Substitutions in a nanobody against glycerol dehydrogenase

The target, glycerol dehydrogenase: MSGIGFESGGLAAAHAVHDGLTRVEPTHDATHGEKVNVGTLTQLVLEGRDTDAIHDIVDLSVDLGLPVTLADIGLTDPTDEQLRTIGEAACEPQETIHNEPFEVTPEAVQDALVTADELARERRTTRKKE

The starting nanobody, numbered sequentially along the chain rather than by an antibody scheme: QVQLVESGGGLVQAGGSLRLSCVVSGSVGIILSMGWYRQAPGKQRELVAAITLLRRITYVDSVKGRFTISKDNAKKTVYLQMNSLKPEDTADYFCNLRAGGRPYLNVWGQGTQVTVSS

Folding the sequences together gives this model.
Amino acid sequence: MSGIGFESGGLAAAHAVHDGLTRVEPTHDATHGEKVNVGTLTQLVLEGRDTDAIHDIVDLSVDLGLPVTLADIGLTDPTDEQLRTIGEAACEPQETIHNEPFEVTPEAVQDALVTADELARERRTTRKKE
Amino acid sequence: QVQLVESGGGLVQAGGSLRLSCVVSGSVGIILSMGWYRQAPGKQRELVAAITLLRRITYVDSVKGRFTISKDNAKKTVYLQMNSLKPEDTADYFCNLRAGGRPYLNVWGQGTQVTVSS
């Protein structure tokens, strides 16, 4: 979908985050596209997109039956070690995240993952009441 | 450019209270978290308390029940209410901000000293 083509050159961070997610066993049953969708939400947070933009993508994802939370892809209550593994793997030298116009650290990926997860969970709840 | 300005440190007797403030100036993207860290002489900087965008809060175990982190989004300020202070709480206290953006920001304040006498 062309809606993933953001200012930072498409899916550079989203694909790197997907690759990081593959390093933790609980996500192994989620498909490539499912992990990339979680990675896309993470990329939006990492890039500093506003909350309304992130909510729109969450709403679209839910309407399409795509996962929006870490729990949706099998990673319920991730440990600090699991988050660190994902962040470090996403930032390995060969990863596409380094095509971003700025340096992205494992810590930044971890922060963005947790924040995207929180925003998606909160949005799914508030949308039902709207 | 984003700056963090801490205030509220000082000298206080054990059992006393202080309230630290950290004001964010400048333009930032989505703030992922803000928090307080401390560093005593000869020691590594350690997390004290953090608060995320959706107000999820983490404390180091040694301050639970005594310290409270909060924020005021309208004033772009994060607070640390420190009650029942102990000499072991003596340290420089630093405000930290992490925000998404291009680039991702990890910003530190200059710190404010807290000294707790027995």

Every structure and every change in binding here is a prediction, not a measurement.

Q: The first step changes the binder's glycine 101 to serine and tyrosine 104 to tryptophan, both in CDR3. Gly101 forms a backbone-to-backbone hydrogen bond with the target's Leu46, while Tyr104 rests on its Ala108 and hydrogen-bonds to its Asp111. Does the pair make the association less stable?

A: Yes, it is predicted to be less stable, and the starting design remains the running best. No reliable bound structure emerges. Added bulk or the missing hydroxyl may be responsible, but the two substitutions cannot be separated.

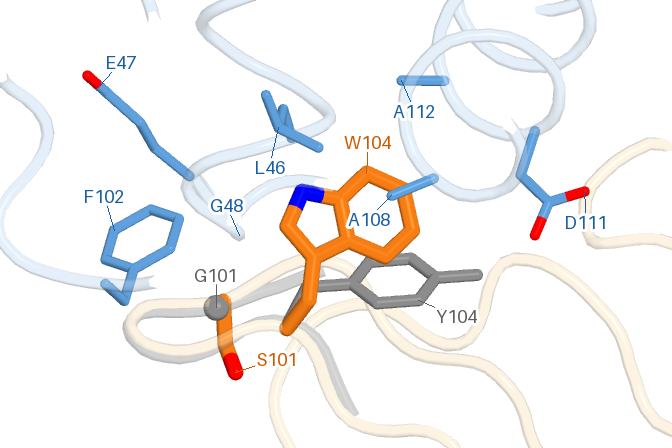
Glycine 101 to serine and tyrosine 104 to tryptophan, laid onto the earlier pose near the target's Leu46, Ala108 and Asp111, with old side chains gray, new ones orange and target residues blue. The close-ups each come from a single predicted structure, whose polar contacts are dashed; the discussion ignores those that don't recur across predictions.

Q: The binder's Ser33, in CDR1, has no lasting contact with the target. Is serine 33 to arginine favourable or unfavourable for binding?

A: Favourable, the prediction says, and this becomes the running best. Arg33 lies against the target's Asp111. A long, polar side chain probably suits this acidic neighbourhood, although no salt bridge appears.

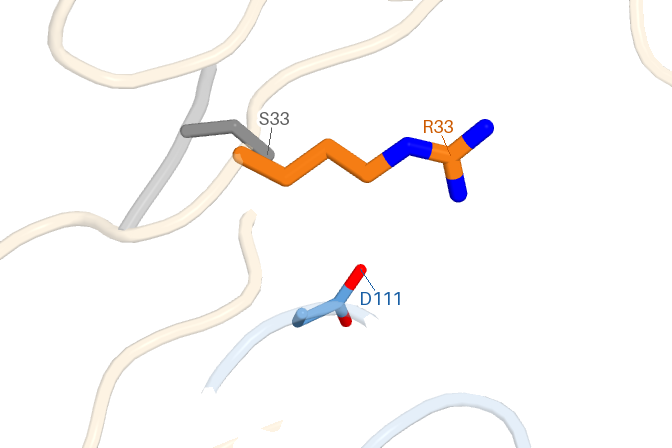
Serine 33 to arginine, with the target's Asp111.

Q: In CDR3, the binder's Arg98 forms a salt bridge with the target's Asp111. Is the arginine 98 to tyrosine variant a weaker or stronger partner?

A: Much weaker, it appears from the model, so Arg98 stays. The variant cannot be placed with confidence. A neutral ring cannot form a salt bridge, which likely removes an anchor.

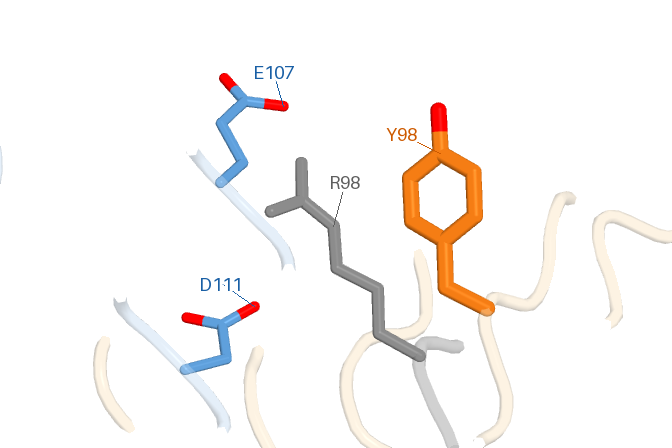
Arginine 98 to tyrosine, with the target's Glu107 and Asp111.

Q: The binder's Leu53, in CDR2, leans on the target's Leu119. How would leucine 53 to proline change the interaction?

A: It likely wouldn't change the predicted binding, and the running best stands. Pro53 only grazes the target's Thr115 and Glu118, while the binder's Leu32 gains a backbone hydrogen bond to Thr115. The Leu119 contact seems dispensable, or its loss is offset.

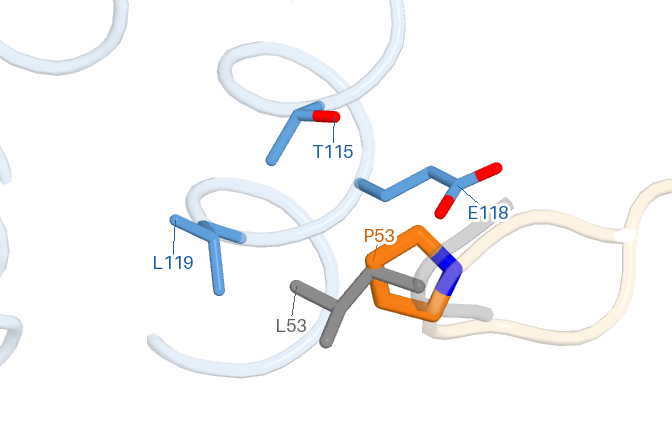
Leucine 53 to proline, with the target's Thr115, Glu118 and Leu119.

Q: The binder's Arg56, also in CDR2, sits near a like charge, the target's Arg121. Does the arginine 56 to glutamine variant bind less well than the running best?

A: No, it is computed to bind about as well, and it is not adopted. Gln56 rests against the target's Glu118. The neighbouring positive charges seem to have cost little.

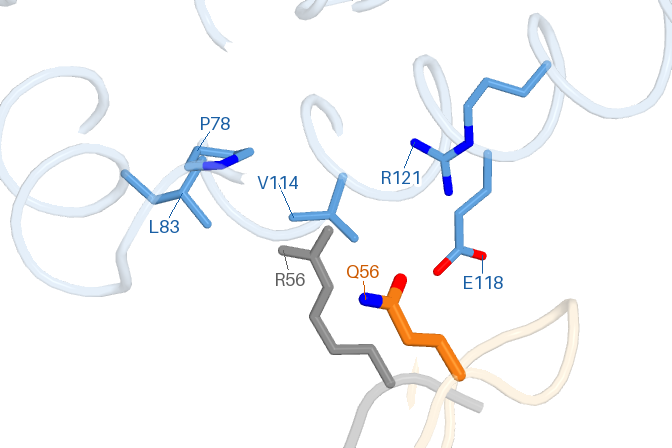
Arginine 56 to glutamine, with the target's Glu118 and Arg121.

Q: Return to the binder's Arg33, lying against the target's Asp111. Does arginine 33 to histidine make the association less stable?

A: No, predicted stability is about the same, and Arg33 is retained. His33 holds no steady contact, but the binder's Arg98 gains a salt bridge with the target's Glu107, which may compensate.

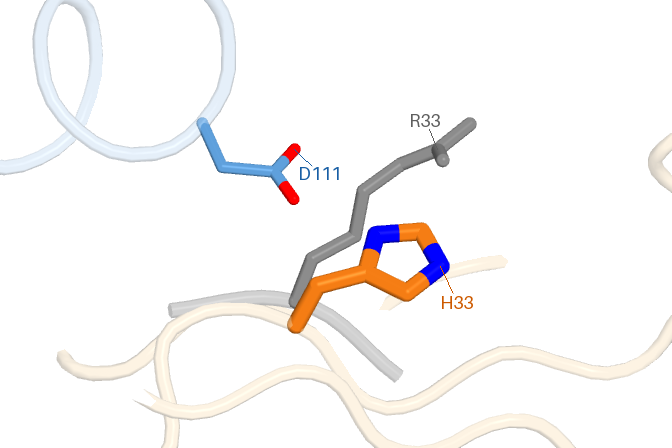
Arginine 33 to histidine, with the target's Asp111.

Q: The binder's Gly100, in CDR3, brushes the target from Val45 to Gly48. Its Tyr104 touches the target's Leu46 and Ala108 and hydrogen-bonds to Asp111. Is glycine 100 to arginine, with tyrosine 104 to phenylalanine, favourable or unfavourable?

A: Strongly unfavourable in the prediction, and both are dropped. No dependable pose is found. Arginine may not fit where glycine did, and phenylalanine lacks the hydroxyl for Asp111; either could be responsible.

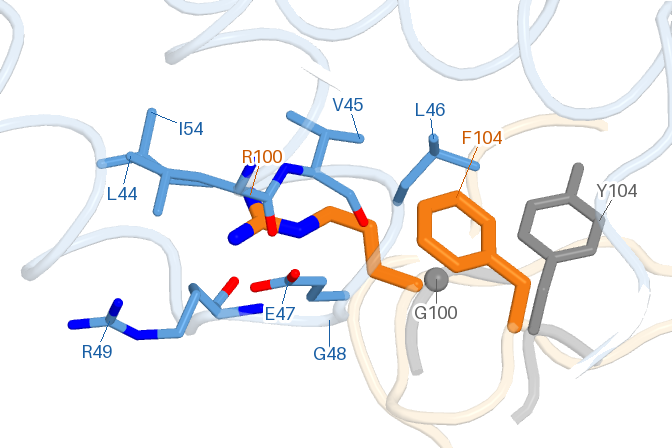
Glycine 100 to arginine and tyrosine 104 to phenylalanine, laid onto the earlier pose beside the target's Val45, Leu46, Glu47 and Gly48.

Q: The binder's Arg102, in CDR3, lies against the target's Glu47 and Phe102, forming a salt bridge with the glutamate. Is the arginine 102 to aspartate variant a weaker or stronger partner?

A: Weaker, by the prediction, so it is set aside. Asp102 touches only the target's Phe102, and the binder's Pro103 and Tyr104 lose their contacts with Phe102 and Leu46 respectively. A short, negative side chain is probably repelled by Glu47, unsettling the loop.

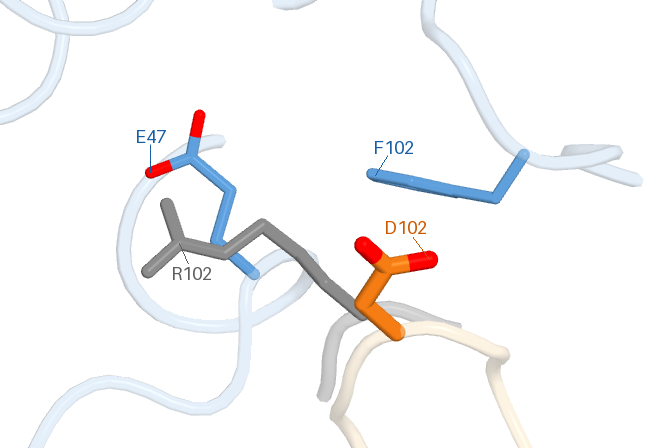
Arginine 102 to aspartate, with the target's Glu47 and Phe102.

Q: The binder's Leu32, in CDR1, nestles among the target's Val45, Asp111, Ala112 and Thr115, and its Tyr104 still meets Leu46, Ala108 and Asp111. How would leucine 32 to lysine, with tyrosine 104 to tryptophan, change the interaction?

A: It is expected to weaken it greatly, and neither is kept. The model settles on no trustworthy complex. Burying a charge in a largely nonpolar pocket is plausibly costly, but the tryptophan may contribute too.

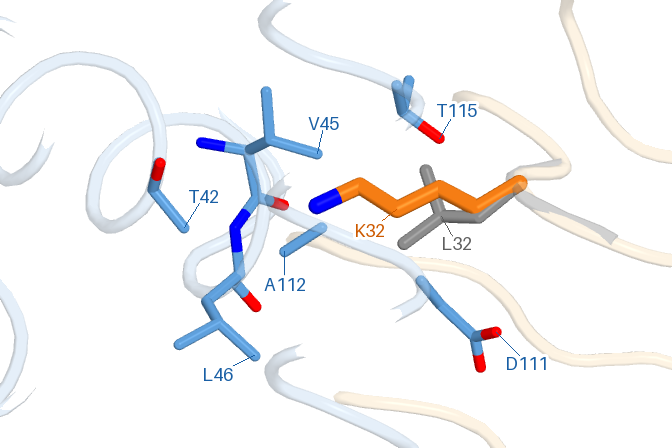
Leucine 32 to lysine, laid onto the earlier pose among the target's Val45, Asp111, Ala112 and Thr115.

Q: The binder's Arg33 still touches the target's Asp111. Does the arginine 33 to leucine variant bind less well than the running best?

A: Yes, far less well in the model, so Arg33 stays. The bound position becomes uncertain. Since histidine is tolerated without a steady contact, the likelier problem is a greasy, branched side chain beside a carboxylate.

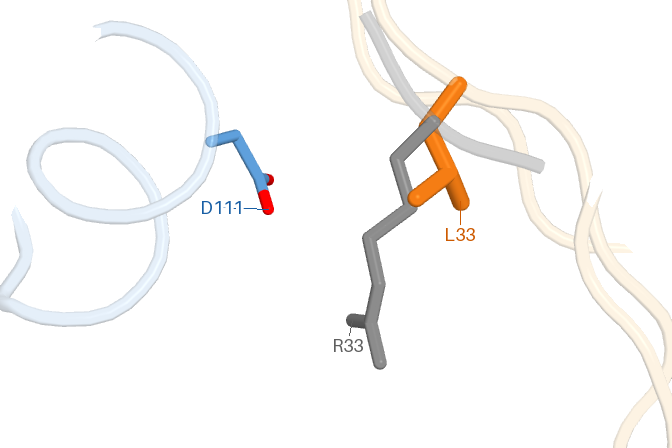
Arginine 33 to leucine, with the target's Asp111.

Q: The binder's Leu54, in CDR2, rests on the target's Glu118. Does leucine 54 to glutamate make the association less stable?

A: No, the association is predicted to become more stable, and this is the new running best. Glu54 keeps the contact, and the backbones of binder residues 53 and 54 now hydrogen-bond to Glu118. The binder's Ile30 also reaches the target's Thr51, and its Thr52 reaches Val114. Better seating of the loop may outweigh the like charge of the target's nearby Glu122.

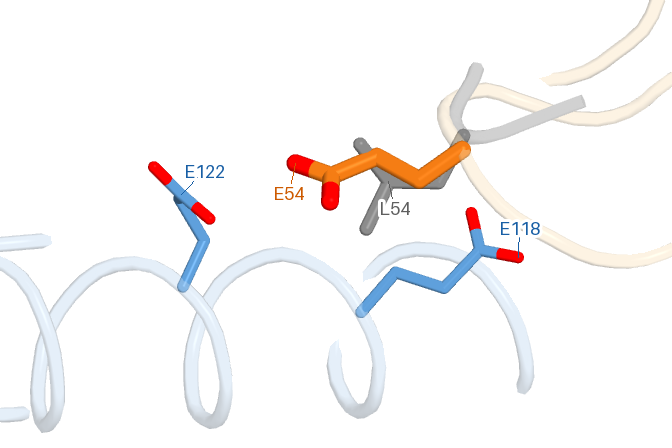
Leucine 54 to glutamate, with the target's Glu118 and Glu122.

Q: The binder's Leu53 now touches the target's Leu119 and bonds through its backbone to Glu118, while its Arg98 pairs with Asp111. Is leucine 53 to serine, with arginine 98 to lysine, favourable or unfavourable?

A: Unfavourable, as computed, and the running best is unchanged. Ser53 skims the target's Val114 and Glu118, and Lys98 pairs with Glu107 instead of Asp111. The binder's Arg33 also bridges to Glu107 and its Ile30 changes partners, while its Thr52 and Glu54 lose hydrogen bonds to Glu118. The new contacts apparently do not repay the losses, though neither substitution is isolated.

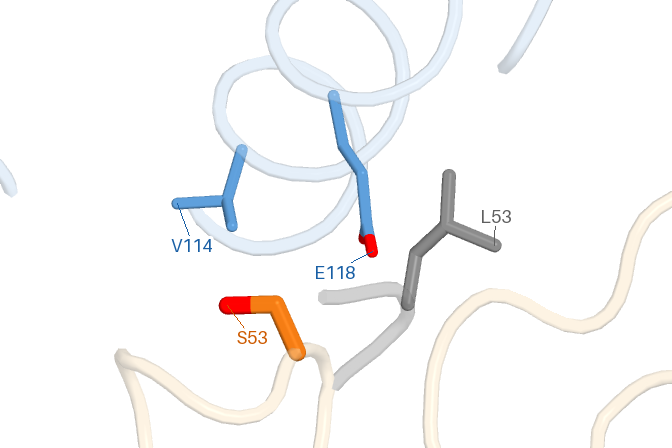
Leucine 53 to serine, with the old binder laid onto the new pose beside the target's Val114 and Glu118.

Q: The binder's Leu32 sits in its pocket, with a backbone hydrogen bond to the target's Thr115. Its Thr52, in CDR2, touches the target's Val114 and hydrogen-bonds to Glu118. Do leucine 32 to valine and threonine 52 to valine make a weaker or stronger partner?

A: Weaker, the model suggests, so both are discarded. Val32 keeps the target's Asp111 and Thr115 but misses Val45 and Ala112. Val52 keeps Val114, yet binder residues 52 to 54 all lose their hydrogen bonds to Glu118. An underfilled pocket, a loosened CDR2 or both could explain it.

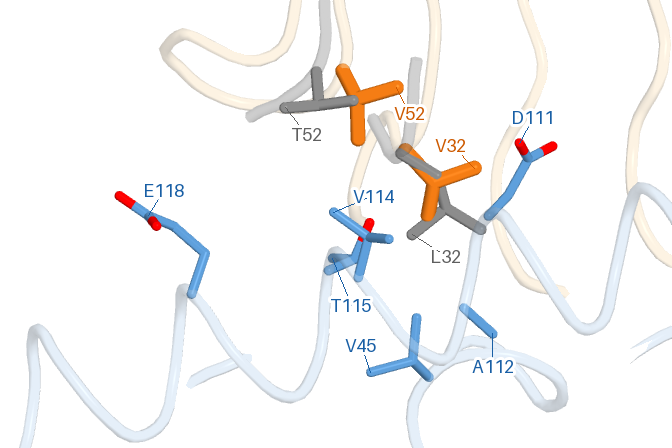
Leucine 32 to valine and threonine 52 to valine, with the target's Val45, Ala112, Val114 and Glu118.

Q: The binder's Arg33 meets the target's Asp111, and its Thr52 meets Val114 and Glu118. How would arginine 33 to leucine, with threonine 52 to serine, change the interaction?

A: It would weaken it sharply, by the prediction, and the pair is not carried forward. No convincing pose results. Leu33 alone already fared this poorly, so we learn little about Ser52.

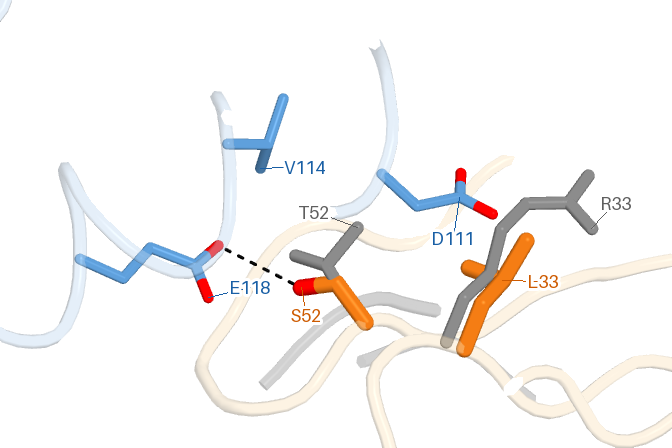
Arginine 33 to leucine and threonine 52 to serine, with the target's Asp111, Val114 and Glu118.

Q: The binder's Leu53 contacts the target's Glu118 and Leu119, and its Arg102 contacts Glu47 and Phe102. With leucine 53 to tryptophan and arginine 102 to histidine, does the variant bind less well than the running best?

A: Yes, it is predicted to bind far less well, and both are rejected. Trp53 spreads across the target's Thr51, Thr115, Glu118 and Leu119, and His102 keeps both neighbours without the salt bridge. The binder's Arg55 and Arg56 lose hydrogen bonds to the target's Glu118 and Pro78 respectively. The large ring may displace CDR2 despite touching more, though the histidine's share is unknown.

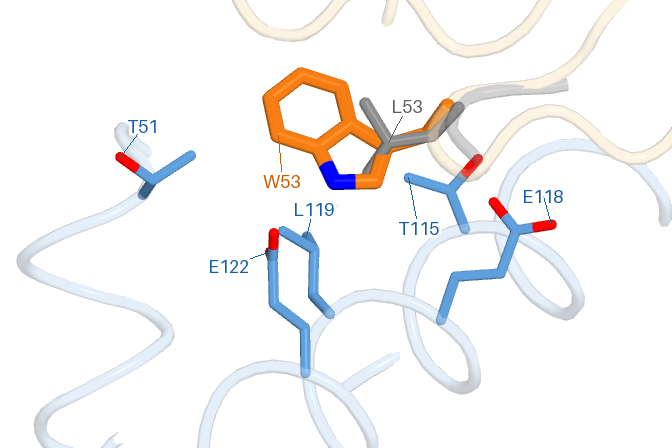
Leucine 53 to tryptophan, with the target's Thr51, Thr115, Glu118 and Leu119.

Q: Take the same binder residues, Leu53 on the target's Glu118 and Leu119, and Arg102 on its Glu47 and Phe102. Do leucine 53 to glycine and arginine 102 to isoleucine make the association less stable?

A: No, it is modelled as more stable, and both enter the running best. Gly53 only skirts the target, while Ile102 lies against the target's Glu7, Glu47 and Phe102. The binder's Thr52 gains the target's Asp111 but loses its Glu118 hydrogen bond, its Arg56 gains Leu83, and its Ile30 and Glu54 give up some packing. Extra room in CDR2 or nonpolar packing in CDR3 may help; either way, the Glu47 salt bridge is not essential.

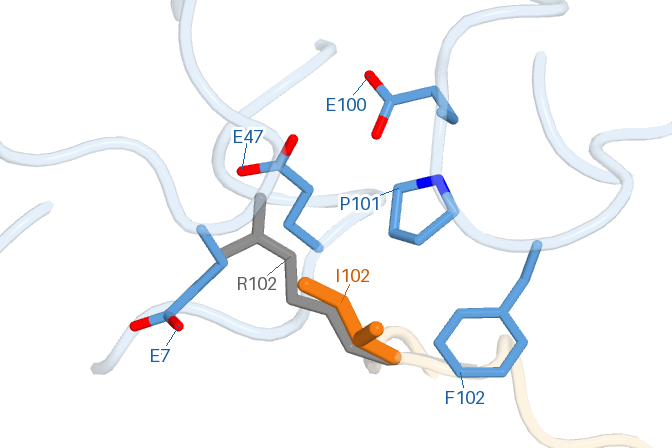
Arginine 102 to isoleucine, with the target's Glu7, Glu47 and Phe102.

Q: The binder's Arg56 now forms a salt bridge with the target's Asp80, hydrogen-bonds to the Pro78 backbone and touches Leu83 and Val114. Its Tyr104 still meets the target's Leu46, Ala108 and Asp111. Is arginine 56 to leucine, with tyrosine 104 to histidine, favourable or unfavourable?

A: Very unfavourable, as predicted, so neither is adopted. Leu56 keeps only Val114 and adds a backbone hydrogen bond to the target's Glu118. His104 touches the target's Leu46, Val104 and Ala108, hydrogen-bonding to the Leu46 backbone instead of Asp111. The binder's Leu32 also slips off Val45 and Ala112. Lost polar anchors are a likely cause, but the blame cannot be divided.

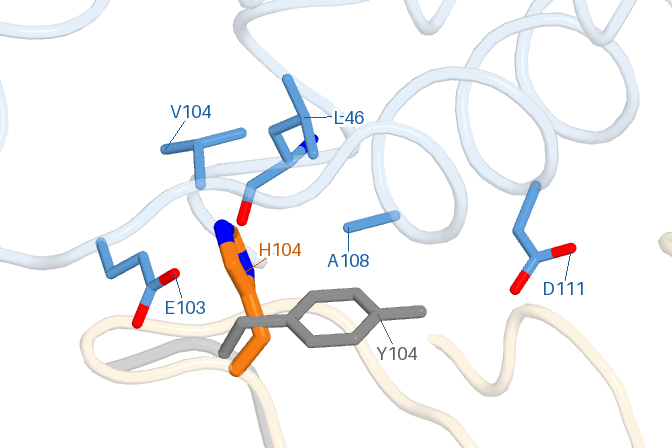
Tyrosine 104 to histidine, with the target's Leu46, Val104, Ala108 and Asp111.

The overall best carries serine 33 to arginine, leucine 53 to glycine, leucine 54 to glutamate and arginine 102 to isoleucine. It has a confidently modelled interface and is predicted to bind far better than the start.

Its sequence: QVQLVESGGGLVQAGGSLRLSCVVSGSVGIILRMGWYRQAPGKQRELVAAITGERRITYVDSVKGRFTISKDNAKKTVYLQMNSLKPEDTADYFCNLRAGGIPYLNVWGQGTQVTVSS

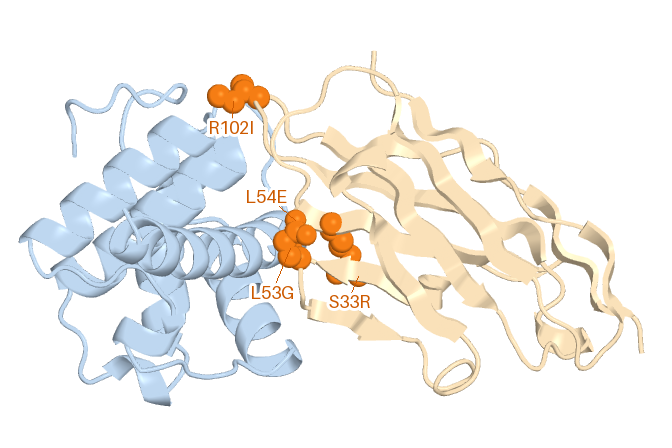
The whole final complex, target pale blue and binder pale orange, with side chains that differ from the start as orange spheres.

What does this target want from a binder? Around its Asp111, the predictions favour arginine at binder position 98, a polar residue such as arginine or histidine at 33, and tyrosine at 104. Beside these, they favour leucine at 32, filling the pocket by the target's Val45 and Ala112. The evidence for 32 and 104 comes only from paired substitutions, as does that for keeping glycine at 100 and 101 near the target's Leu46.

In CDR2, the predictions favour a backbone able to hydrogen-bond to the target's Glu118, with threonine at 52, glutamate at 54 and little need for a side chain at 53. Arg56 reaches the target's Asp80 in the best design, though glutamine was tolerated earlier. Binder position 102 accepts arginine or, alongside Gly53, isoleucine against the target's Glu47 and Phe102.

They argue against leucine at binder position 33, tyrosine at 98 and aspartate at 102, and, less certainly, against a charge at 32 or added bulk at 53, 100 and 101.